Biochemist: Which surface of the target does the binder cover?

Structural biologist: A mostly helical face of a helix-turn-helix protein from Collimonas, where hydrophobic side chains lie among charged ones. The binder is a nanobody. The structures here are predicted, and every outcome is computed from them rather than measured.

Biochemist: The target sequence, possibly one domain of the protein, is MKNTDDFEKYTENANKLLDAVMARLDLKSDAALSRCLAVTPPVISKIRHGRTEIGAAMLISLHEASDLSIAELKIFLKSDGVSRMCDS

The starting nanobody is QVQLVESGGGLVQPGGSLRLSCAASGFPVSEAVMNWYRQVPGQGLEWVTSIFSTGLAVYADSVKGRFTVSRDNPKSTVSLQMNSLKPEDTGVYYCMAVPLDNPDEEHWGQGTQVTVSS

Structure prediction before any mutation:
């Protein structure tokens, strides 16, 4: 179980990823995004509010919709915004 | 021998613009997620933007709309165009690469200083 700070950073990354994909695909709402990714609107809402992670099926849908590789998606979602090199 | 070298930093007045460049060697930038981070005085290291191999870019809220990241795969470079600069953008800007085939590796440059002051 990740601690609260790690999941908050994951949620920030997920929101930024979803917004970037929406902008690239010209999707104007989370409802449009949910149809594009073949998930329900509550799934998008849970991800945006830090209730759940983006699951494997949704990663595949993001890959298919955006041409981003699964490896790249995982790399971005796992980034914590602060390098461990700088922690004292 | 992976190497990242940032350049283009300098002193600029608020409202000004700078363009940073990150030159990569020892790996193809097309096979990495490329990132910009900054060390702001009095704060820790802050993520600024990431650019995927496809060219899709993601930005921190504090810079969205003012900064544009781009990549030039044949030249093995990533650039950061910074417009409408503010004093709070002052810091050392680092380029960082995460290879797709070894995502536990982070390759960092030495950084370039950006100072926004009147």
């Amino acid at each position: 179980m990740k601690n609260t700070d790690d999941f908050e950073k994951y949620t920030e990354n997920a929101n930024k990823l979803l917004d970037a994909v929406m902008a690239r695909l010209d999707l104007k709402s989370d409802a449009a995004l949910s149809r594009c990714l073949a998930v329900t609107p509550p799934v998008i809402s849970k991800i945006r509010h830090g209730r759940t992670e983006i699951g494997a099926a949704m990663l595949i849908s993001l890959h298919e919709a955006s041409d981003l590789s699964i490896a790249e998606l995982k790399i971005f979602l796992k980034s914590d915004g602060v390098s461990r090199m700088c922690d004292s | 021998q992976v190497q990242l070298v940032e350049s283009g930093g300098g002193l600029v007045q608020p409202g000004g613009s700078l363009r940073l460049s990150c030159a990569a060697s020892g790996f193809p930038v097309s096979e990495a997620v490329m990132n910009w981070y900054r060390q702001v005085p009095g704060q820790g290291l802050e993520w600024v933007t990431s650019i995927f191999s496809t060219g899709l870019a993601v930005y921190a809220d504090s810079v969205k709309g003012r900064f544009t990241v781009s990549r030039d795969n044949p030249k093995s470079t990533v650039s950061l165009q910074m417009n409408s600069l503010k004093p709070e953008d002052t810091g050392v800007y680092y380029c960082m690469a995460v290879p797709l085939d070894n995502p536990d590796e982070e390759h960092w440059g030495q950084g370039t200083q950006v100072t926004v002051s009147s």

Numbering runs sequentially along each chain, with no antibody scheme. How do they meet?

Structural biologist: The binder's CDR2 lies across the target's Ala20, Arg24, Leu68, Glu72 and Phe76. CDR1 and CDR3 meet target Glu72 and Ile75, while the framework reaches Lys16, Phe76, Gly81 and Met85. Each trial is compared with the reference, the best design so far.

Biochemist: The first trial is E31D+L56F+E106Y. What happens?

Structural biologist: Predicted affinity rises sharply, and this becomes the reference. In CDR2, Leu56 packs against target Ala20, Arg24 and Leu68; the larger phenylalanine keeps those and reaches Leu17 and Val21, plausibly filling out a hydrophobic patch. In CDR3, Glu106 has no steady partner, whereas tyrosine rests on target Arg84. Position 31 in CDR1 makes no lasting contact either way. Nearby, binder Phe52 gains target Leu73 and Val58 gains Ala20, while binder Thr54 loses its hydrogen bond to Arg24 and some packing. The aromatics are the likely contributors, but the credit cannot be divided.

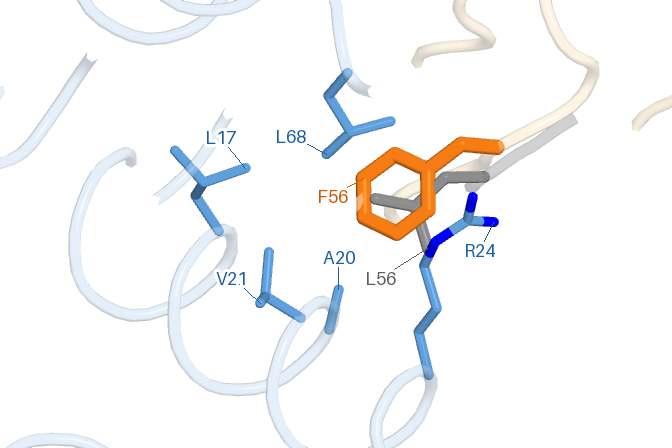
L56F beside target Leu17, Ala20, Val21, Arg24 and Leu68, with the old side chain gray, the new one orange and target residues blue. Dashes in these pictures mark polar contacts in a single prediction; the text goes by what most predictions agree on, which may be fewer bonds.

Biochemist: What about L100S, in CDR3?

Structural biologist: It is predicted to bind better, and the serine is carried forward. Leucine presses on target Glu72, while serine only grazes Glu72 and Ile75. A small polar group may suit the neighbourhood of a carboxylate better than a greasy one, though no new bond explains the gain.

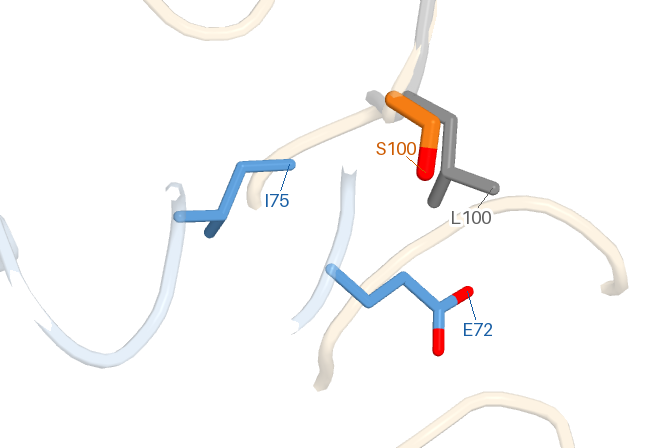
L100S with target Glu72 and Ile75.

Biochemist: And T54Q, in CDR2?

Structural biologist: Predicted affinity is essentially unchanged, so the reference stays. Threonine by now only brushes target Asp67 and Leu68, and glutamine just brushes Asp67. There seems little to lose here, and the longer side chain finds nothing new.

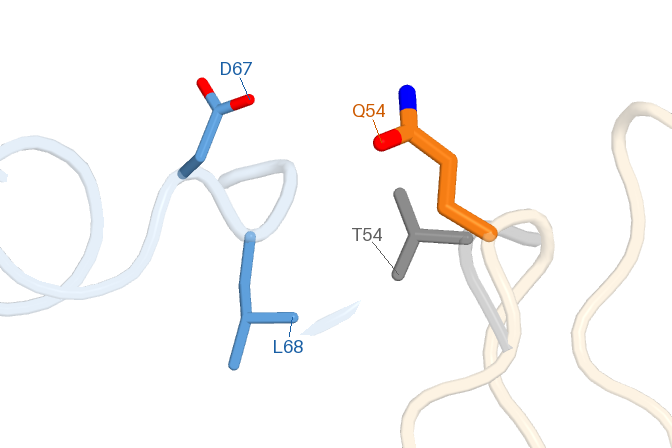
T54Q with target Asp67 and Leu68.

Biochemist: How does S53G+Y106E fare?

Structural biologist: It is predicted to bind far worse and is dropped. Glycine at 53 keeps the backbone hydrogen bond to target Glu72 but loses serine's side-chain bond. In the reference, Tyr106 lies against target Ser79, Gly81 and Arg84 and hydrogen-bonds to the Asp80 backbone; glutamate hardly reaches Arg84. Binder Tyr94 and Trp108 also leave target Met85, and binder Asp104 loses its backbone bond to Arg84. The wider damage around 106 makes that mutation the suspect, though this pair cannot prove it.

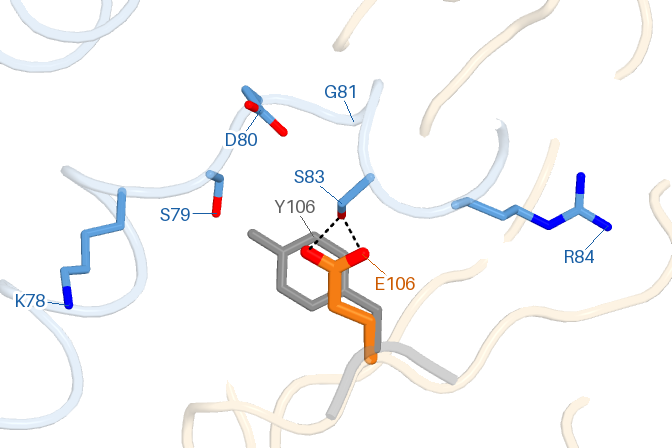
Y106E with target Lys78, Ser79, Asp80, Gly81, Ser83 and Arg84.

Biochemist: What does A57R do in CDR2?

Structural biologist: Predicted affinity falls, and alanine stays. Both residues are only marginally in touch with target Ala20. Binder Tyr106 loses its packing on target Gly81, but the local contacts offer no explanation.

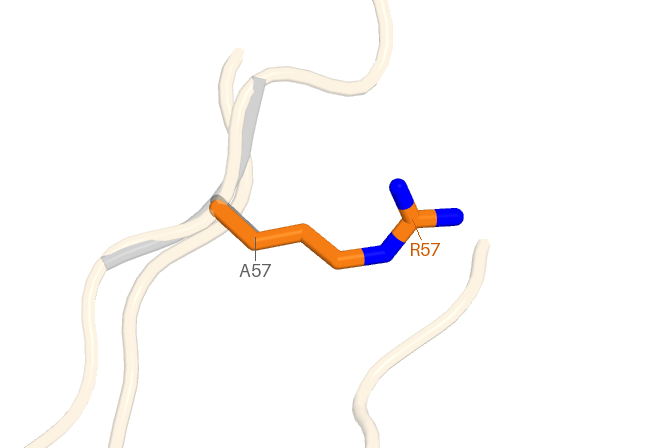
A57R, with no target residue close enough to be drawn.

Biochemist: Take V58A+S100Y+D104V.

Structural biologist: The predicted effect is strongly negative, so none is kept. The variant has no reliable placement on the target, leaving only the old contacts to reason from. Binder Val58 packs on target Lys16, Ala20 and Phe76, which alanine would cover less well. Tyrosine adds bulk at 100, near target Glu72 and Ile75, and valine might disturb the backbone bond from 104 to target Arg84. Any of these could be responsible.

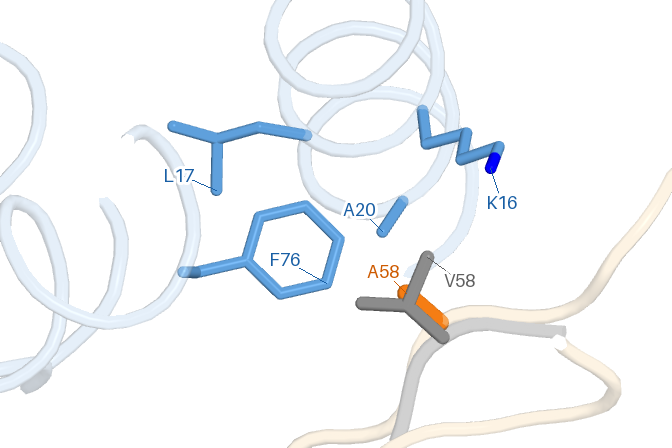
V58A with target Lys16, Leu17, Ala20 and Phe76.

Biochemist: And A32V+A57G+S100E?

Structural biologist: Together they are predicted to be harmless but no improvement, and the reference holds. Position 32 still skims target Glu72, and 57 still skims Ala20. Glu100 now packs against target Ala71. Binder Phe52 gains target Leu17 and Tyr106 gains packing on Asp80, while binder Val33 and Pro103 let go of Ile75. The gains and losses may cancel.

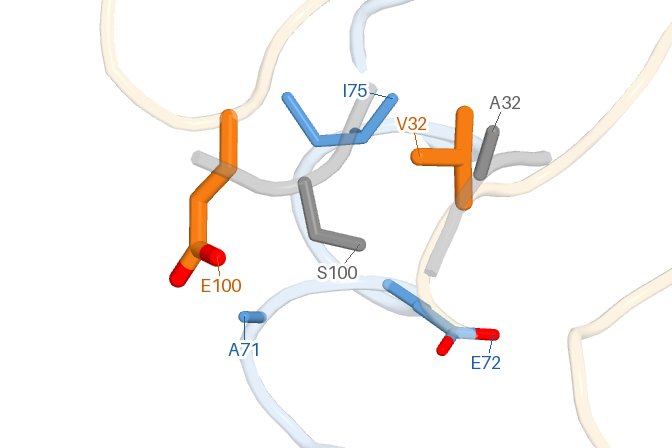
S100E and A32V with target Ala71, Glu72 and Ile75.

Biochemist: What happens with A57E?

Structural biologist: Predicted affinity is lower, so it is set aside. Glutamate, like alanine, scarcely meets target Ala20, and binder Tyr106 loses its bond to the target's Asp80 backbone. Both charges now carry a predicted cost at 57, while glycine passes in combination. Perhaps the loop prefers a small, neutral residue there; the contacts don't show why.

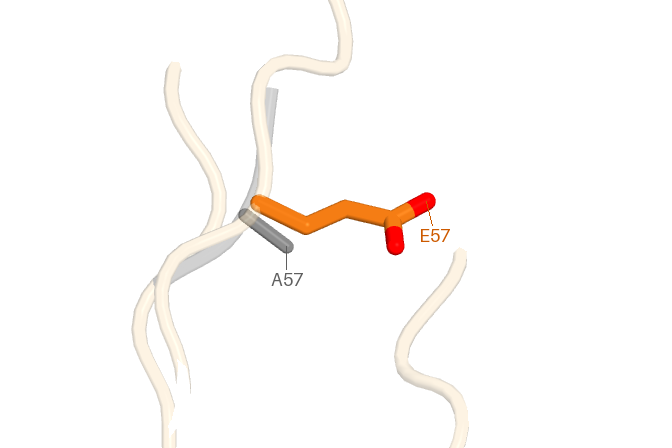
A57E, with no target residue near enough to be shown.

Biochemist: And S53G on its own?

Structural biologist: Predicted affinity stays about the same, and the reference keeps serine. The side-chain hydrogen bond to target Glu72 goes and the backbone bond remains, so the hydroxyl appears dispensable. That points to Y106E as the main cause of the earlier pair's predicted loss.

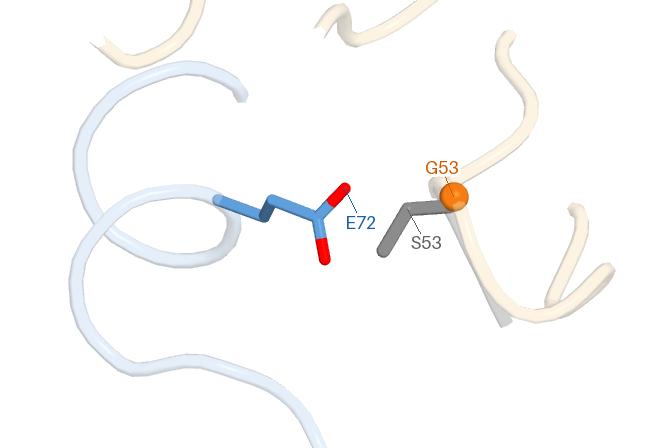
S53G with target Glu72.

Biochemist: What comes of V33A+F52M+Y106L?

Structural biologist: Predicted affinity drops steeply, and the reference is unchanged. No trustworthy complex emerges. In the reference, binder Val33 sits on target Glu72 and Ile75, and Phe52 on Leu68, Glu72, Leu73 and Phe76. Alanine shortens the former, methionine replaces a rigid ring with a flexible chain, and leucine at 106 lacks tyrosine's ring and hydroxyl. Weaker packing is a reasonable guess, but no single mutation can be blamed.

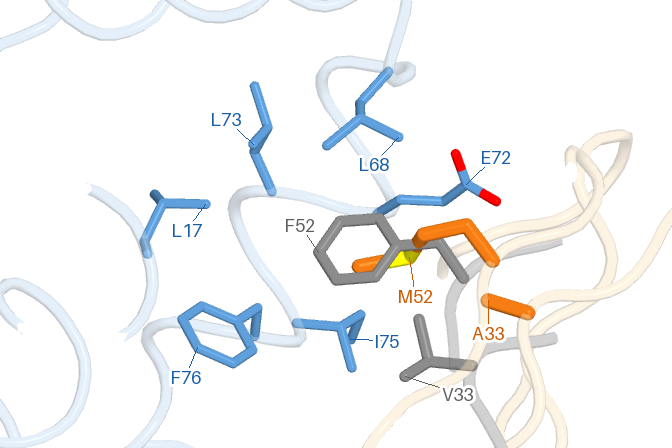
F52M and V33A with target Leu17, Leu68, Glu72, Leu73, Ile75 and Phe76.

Biochemist: How about S53G+V58I+Y106E?

Structural biologist: This is predicted to bind much worse and goes no further. Gly53 keeps its backbone bond to target Glu72, and Ile58 adds target Leu17 to valine's contacts. Glu106 hydrogen-bonds to target Ser83, but gives up tyrosine's contacts and brings a negative charge close to Asp80. Binder Leu45, Tyr94 and Trp108 pick up target Arg84, with Leu45 leaving Val82 and Tyr94 leaving Met85, and binder Asp104 loses its bond to Arg84. Losing the ring probably matters, with repulsion perhaps adding to it. Whether Ile58 helps stays unknown.

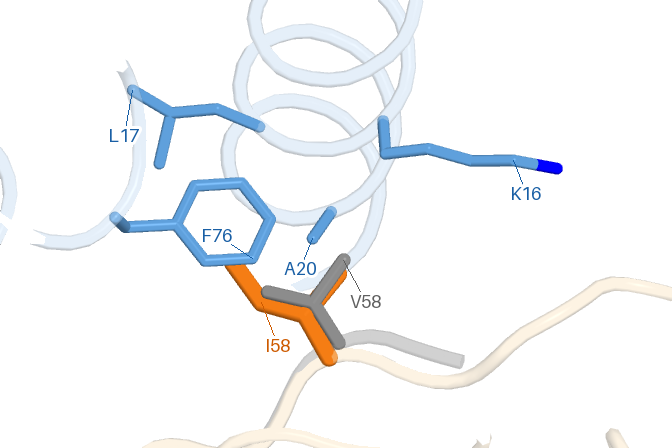
V58I with target Lys16, Leu17, Ala20 and Phe76.

Biochemist: Next is A32N+V98I+D104W.

Structural biologist: The combination is predicted to be very harmful and is not adopted. Asn32 remains at the fringe of target Glu72, and Ile98 packs on target Ile75 as valine does. Trp104 loses the backbone bond to target Arg84 and finds no steady replacement, while binder Tyr37 loses its bond to the Gly81 backbone. The visible damage points toward 104, without isolating it.

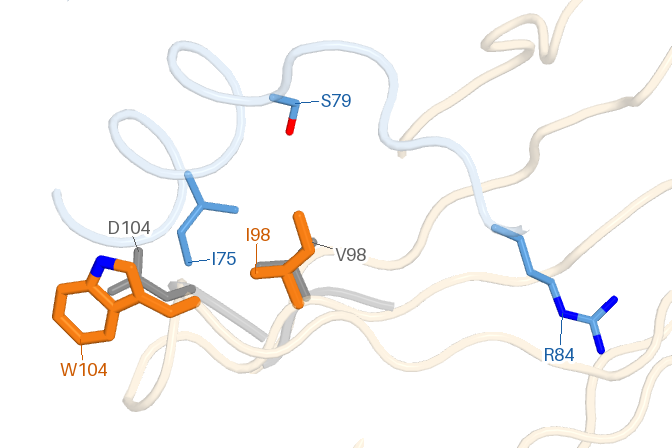
V98I and D104W with target Ile75, Ser79 and Arg84.

Biochemist: And V29F+V98I?

Structural biologist: The predicted effect is positive, and both enter the reference. Position 29 in CDR1 has no steady target contact before or after, and position 98 in CDR3 still packs on target Ile75. Isoleucine might fit more snugly, or phenylalanine might support its own loop, but the contacts don't distinguish these ideas. It does suggest that V98I was not the main problem in the previous trial.

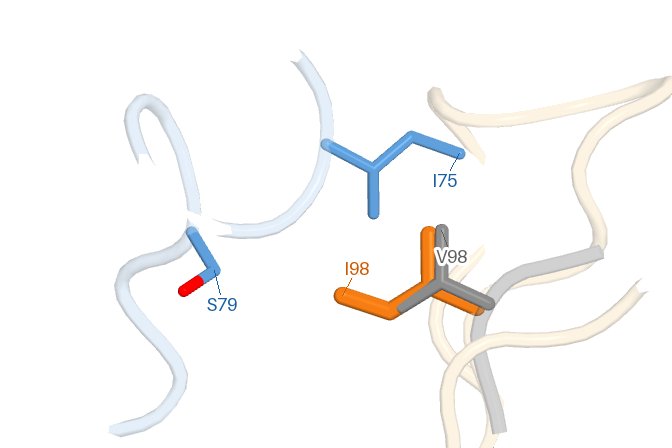
V98I with target Ile75 and Ser79.

Biochemist: What about S53G+F56V+D104G?

Structural biologist: Predicted affinity is far lower, so the reference stands. Val56 keeps target Arg24 and Leu68 but cannot reach Leu17, Ala20 or Val21. Binder Val58 loses target Ala20, and Tyr37 loses its bond to Gly81. Both glycines retain their backbone bonds, 53 to target Glu72 and 104 to Arg84. The uncovered hydrophobic patch is a plausible cause, although a more flexible CDR3 could contribute.

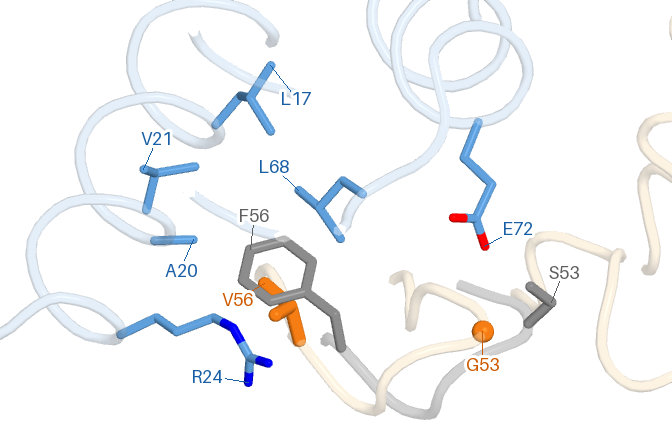
F56V and S53G with target Leu17, Ala20, Val21, Arg24, Leu68 and Glu72.

Biochemist: And F56L+Y106E?

Structural biologist: It is predicted to bind far worse and is discarded. The prediction settles on no dependable arrangement. These mutations restore the starting residues, removing one ring from the patch around target Leu17 and Val21 and another from Asp80, Gly81 and Arg84. Since Asp31 is still present, this supports the aromatic pair as the source of the first trial's predicted gain.

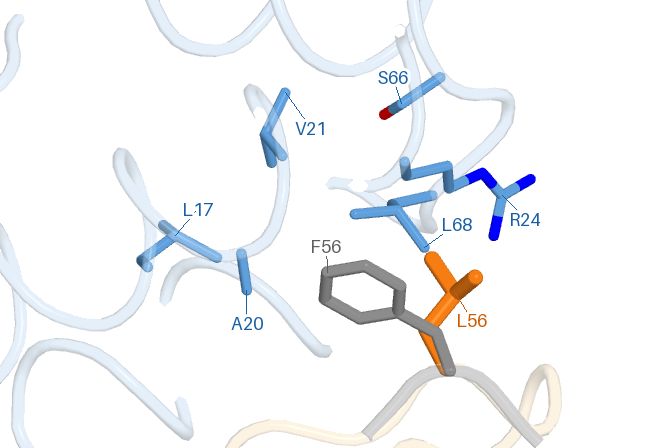
F56L, laid onto the earlier design's pose, with target Leu17, Ala20, Val21, Arg24, Ser66 and Leu68.

Biochemist: What does D104P do?

Structural biologist: Predicted affinity falls a long way, and aspartate stays. The backbone bond to target Arg84 disappears, binder Pro103 leaves target Ile75, and Tyr37 loses its bond to Gly81. Proline restricts the backbone and lacks an amide hydrogen, so it may reshape CDR3. Every variant altered at 104 fares badly, even with glycine keeping that bond, so loop shape may matter too. Only proline is tested alone, however.

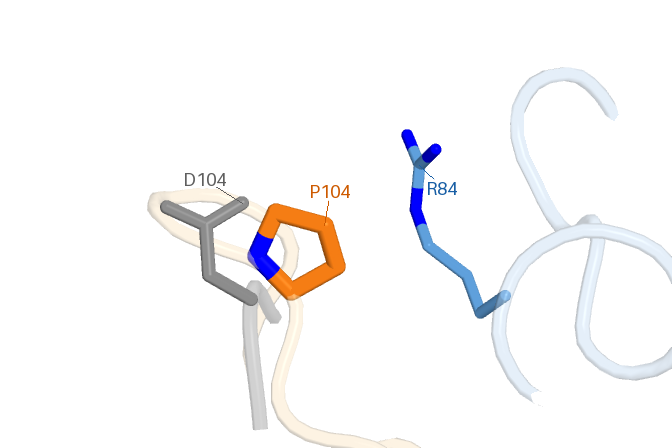
D104P with target Arg84.

Biochemist: How does S50W turn out?

Structural biologist: The predicted effect is heavily negative, and serine is retained. Ser50, at the base of CDR2, packs on target Phe76, and tryptophan extends to Ile75 and Ser79 as well. But binder Val33 loses target Ile75, Trp47 loses Phe76, and Asp104 loses its bond to Arg84. The big ring seems to crowd out its neighbours in a space already filled.

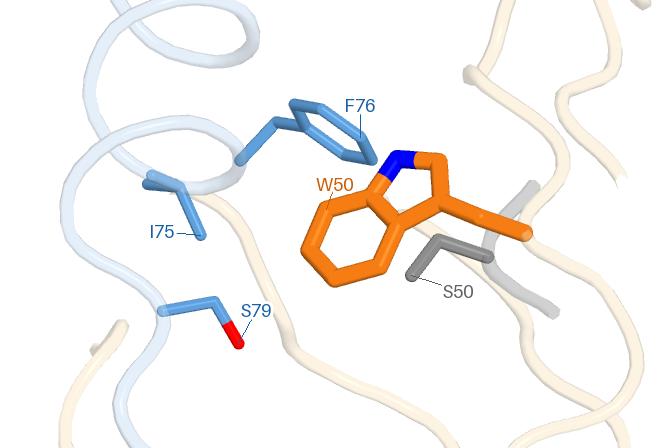
S50W with target Ile75, Phe76 and Ser79.

Biochemist: Which design is best overall?

Structural biologist: The one carrying V29F+E31D+L56F+V98I+L100S+E106Y. It is predicted to bind far better than the start, with a confidently modelled interface.

Its sequence is QVQLVESGGGLVQPGGSLRLSCAASGFPFSDAVMNWYRQVPGQGLEWVTSIFSTGFAVYADSVKGRFTVSRDNPKSTVSLQMNSLKPEDTGVYYCMAIPSDNPDEYHWGQGTQVTVSS

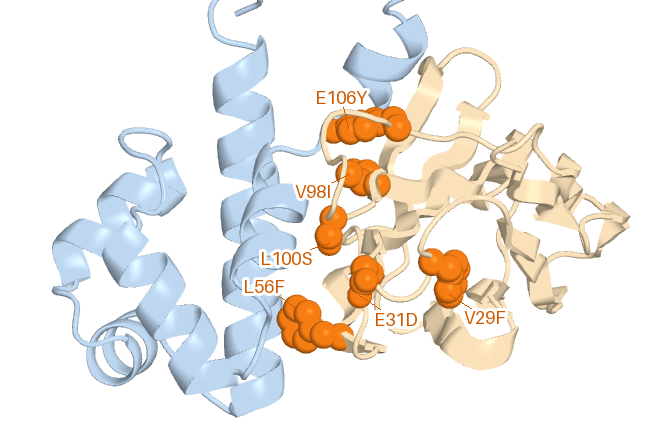
The whole final complex, with the target pale blue, the binder pale orange and side chains that differ from the start as orange spheres.

Biochemist: So what does this target want from a binder?

Structural biologist: The predictions favor aromatic residues at binder position 56, covering the patch around target Leu17, Ala20, Val21 and Leu68, and at 106, where tyrosine lies along Asp80, Gly81 and Arg84. Between them, binder Trp47, Phe52 and Val58 surround target Phe76, and Val33, Ile98 and Pro103 give Ile75 hydrophobic partners. In the framework, Leu45 and Trp108 cover target Met85, and Asp61 forms a salt bridge with Lys16. Hydrogen bonds link binder 53 to target Glu72, Tyr37 to Gly81 and Asp104 to Arg84.

They also favor small residues at binder 50 and 57, serine over leucine at 100, and keeping aspartate at 104, while 53 and 54 show some tolerance. They argue against bulk at 50, charge at 57, proline at 104 and glutamate at 106, and, on evidence from combined mutations, against shrinking the ring at 56.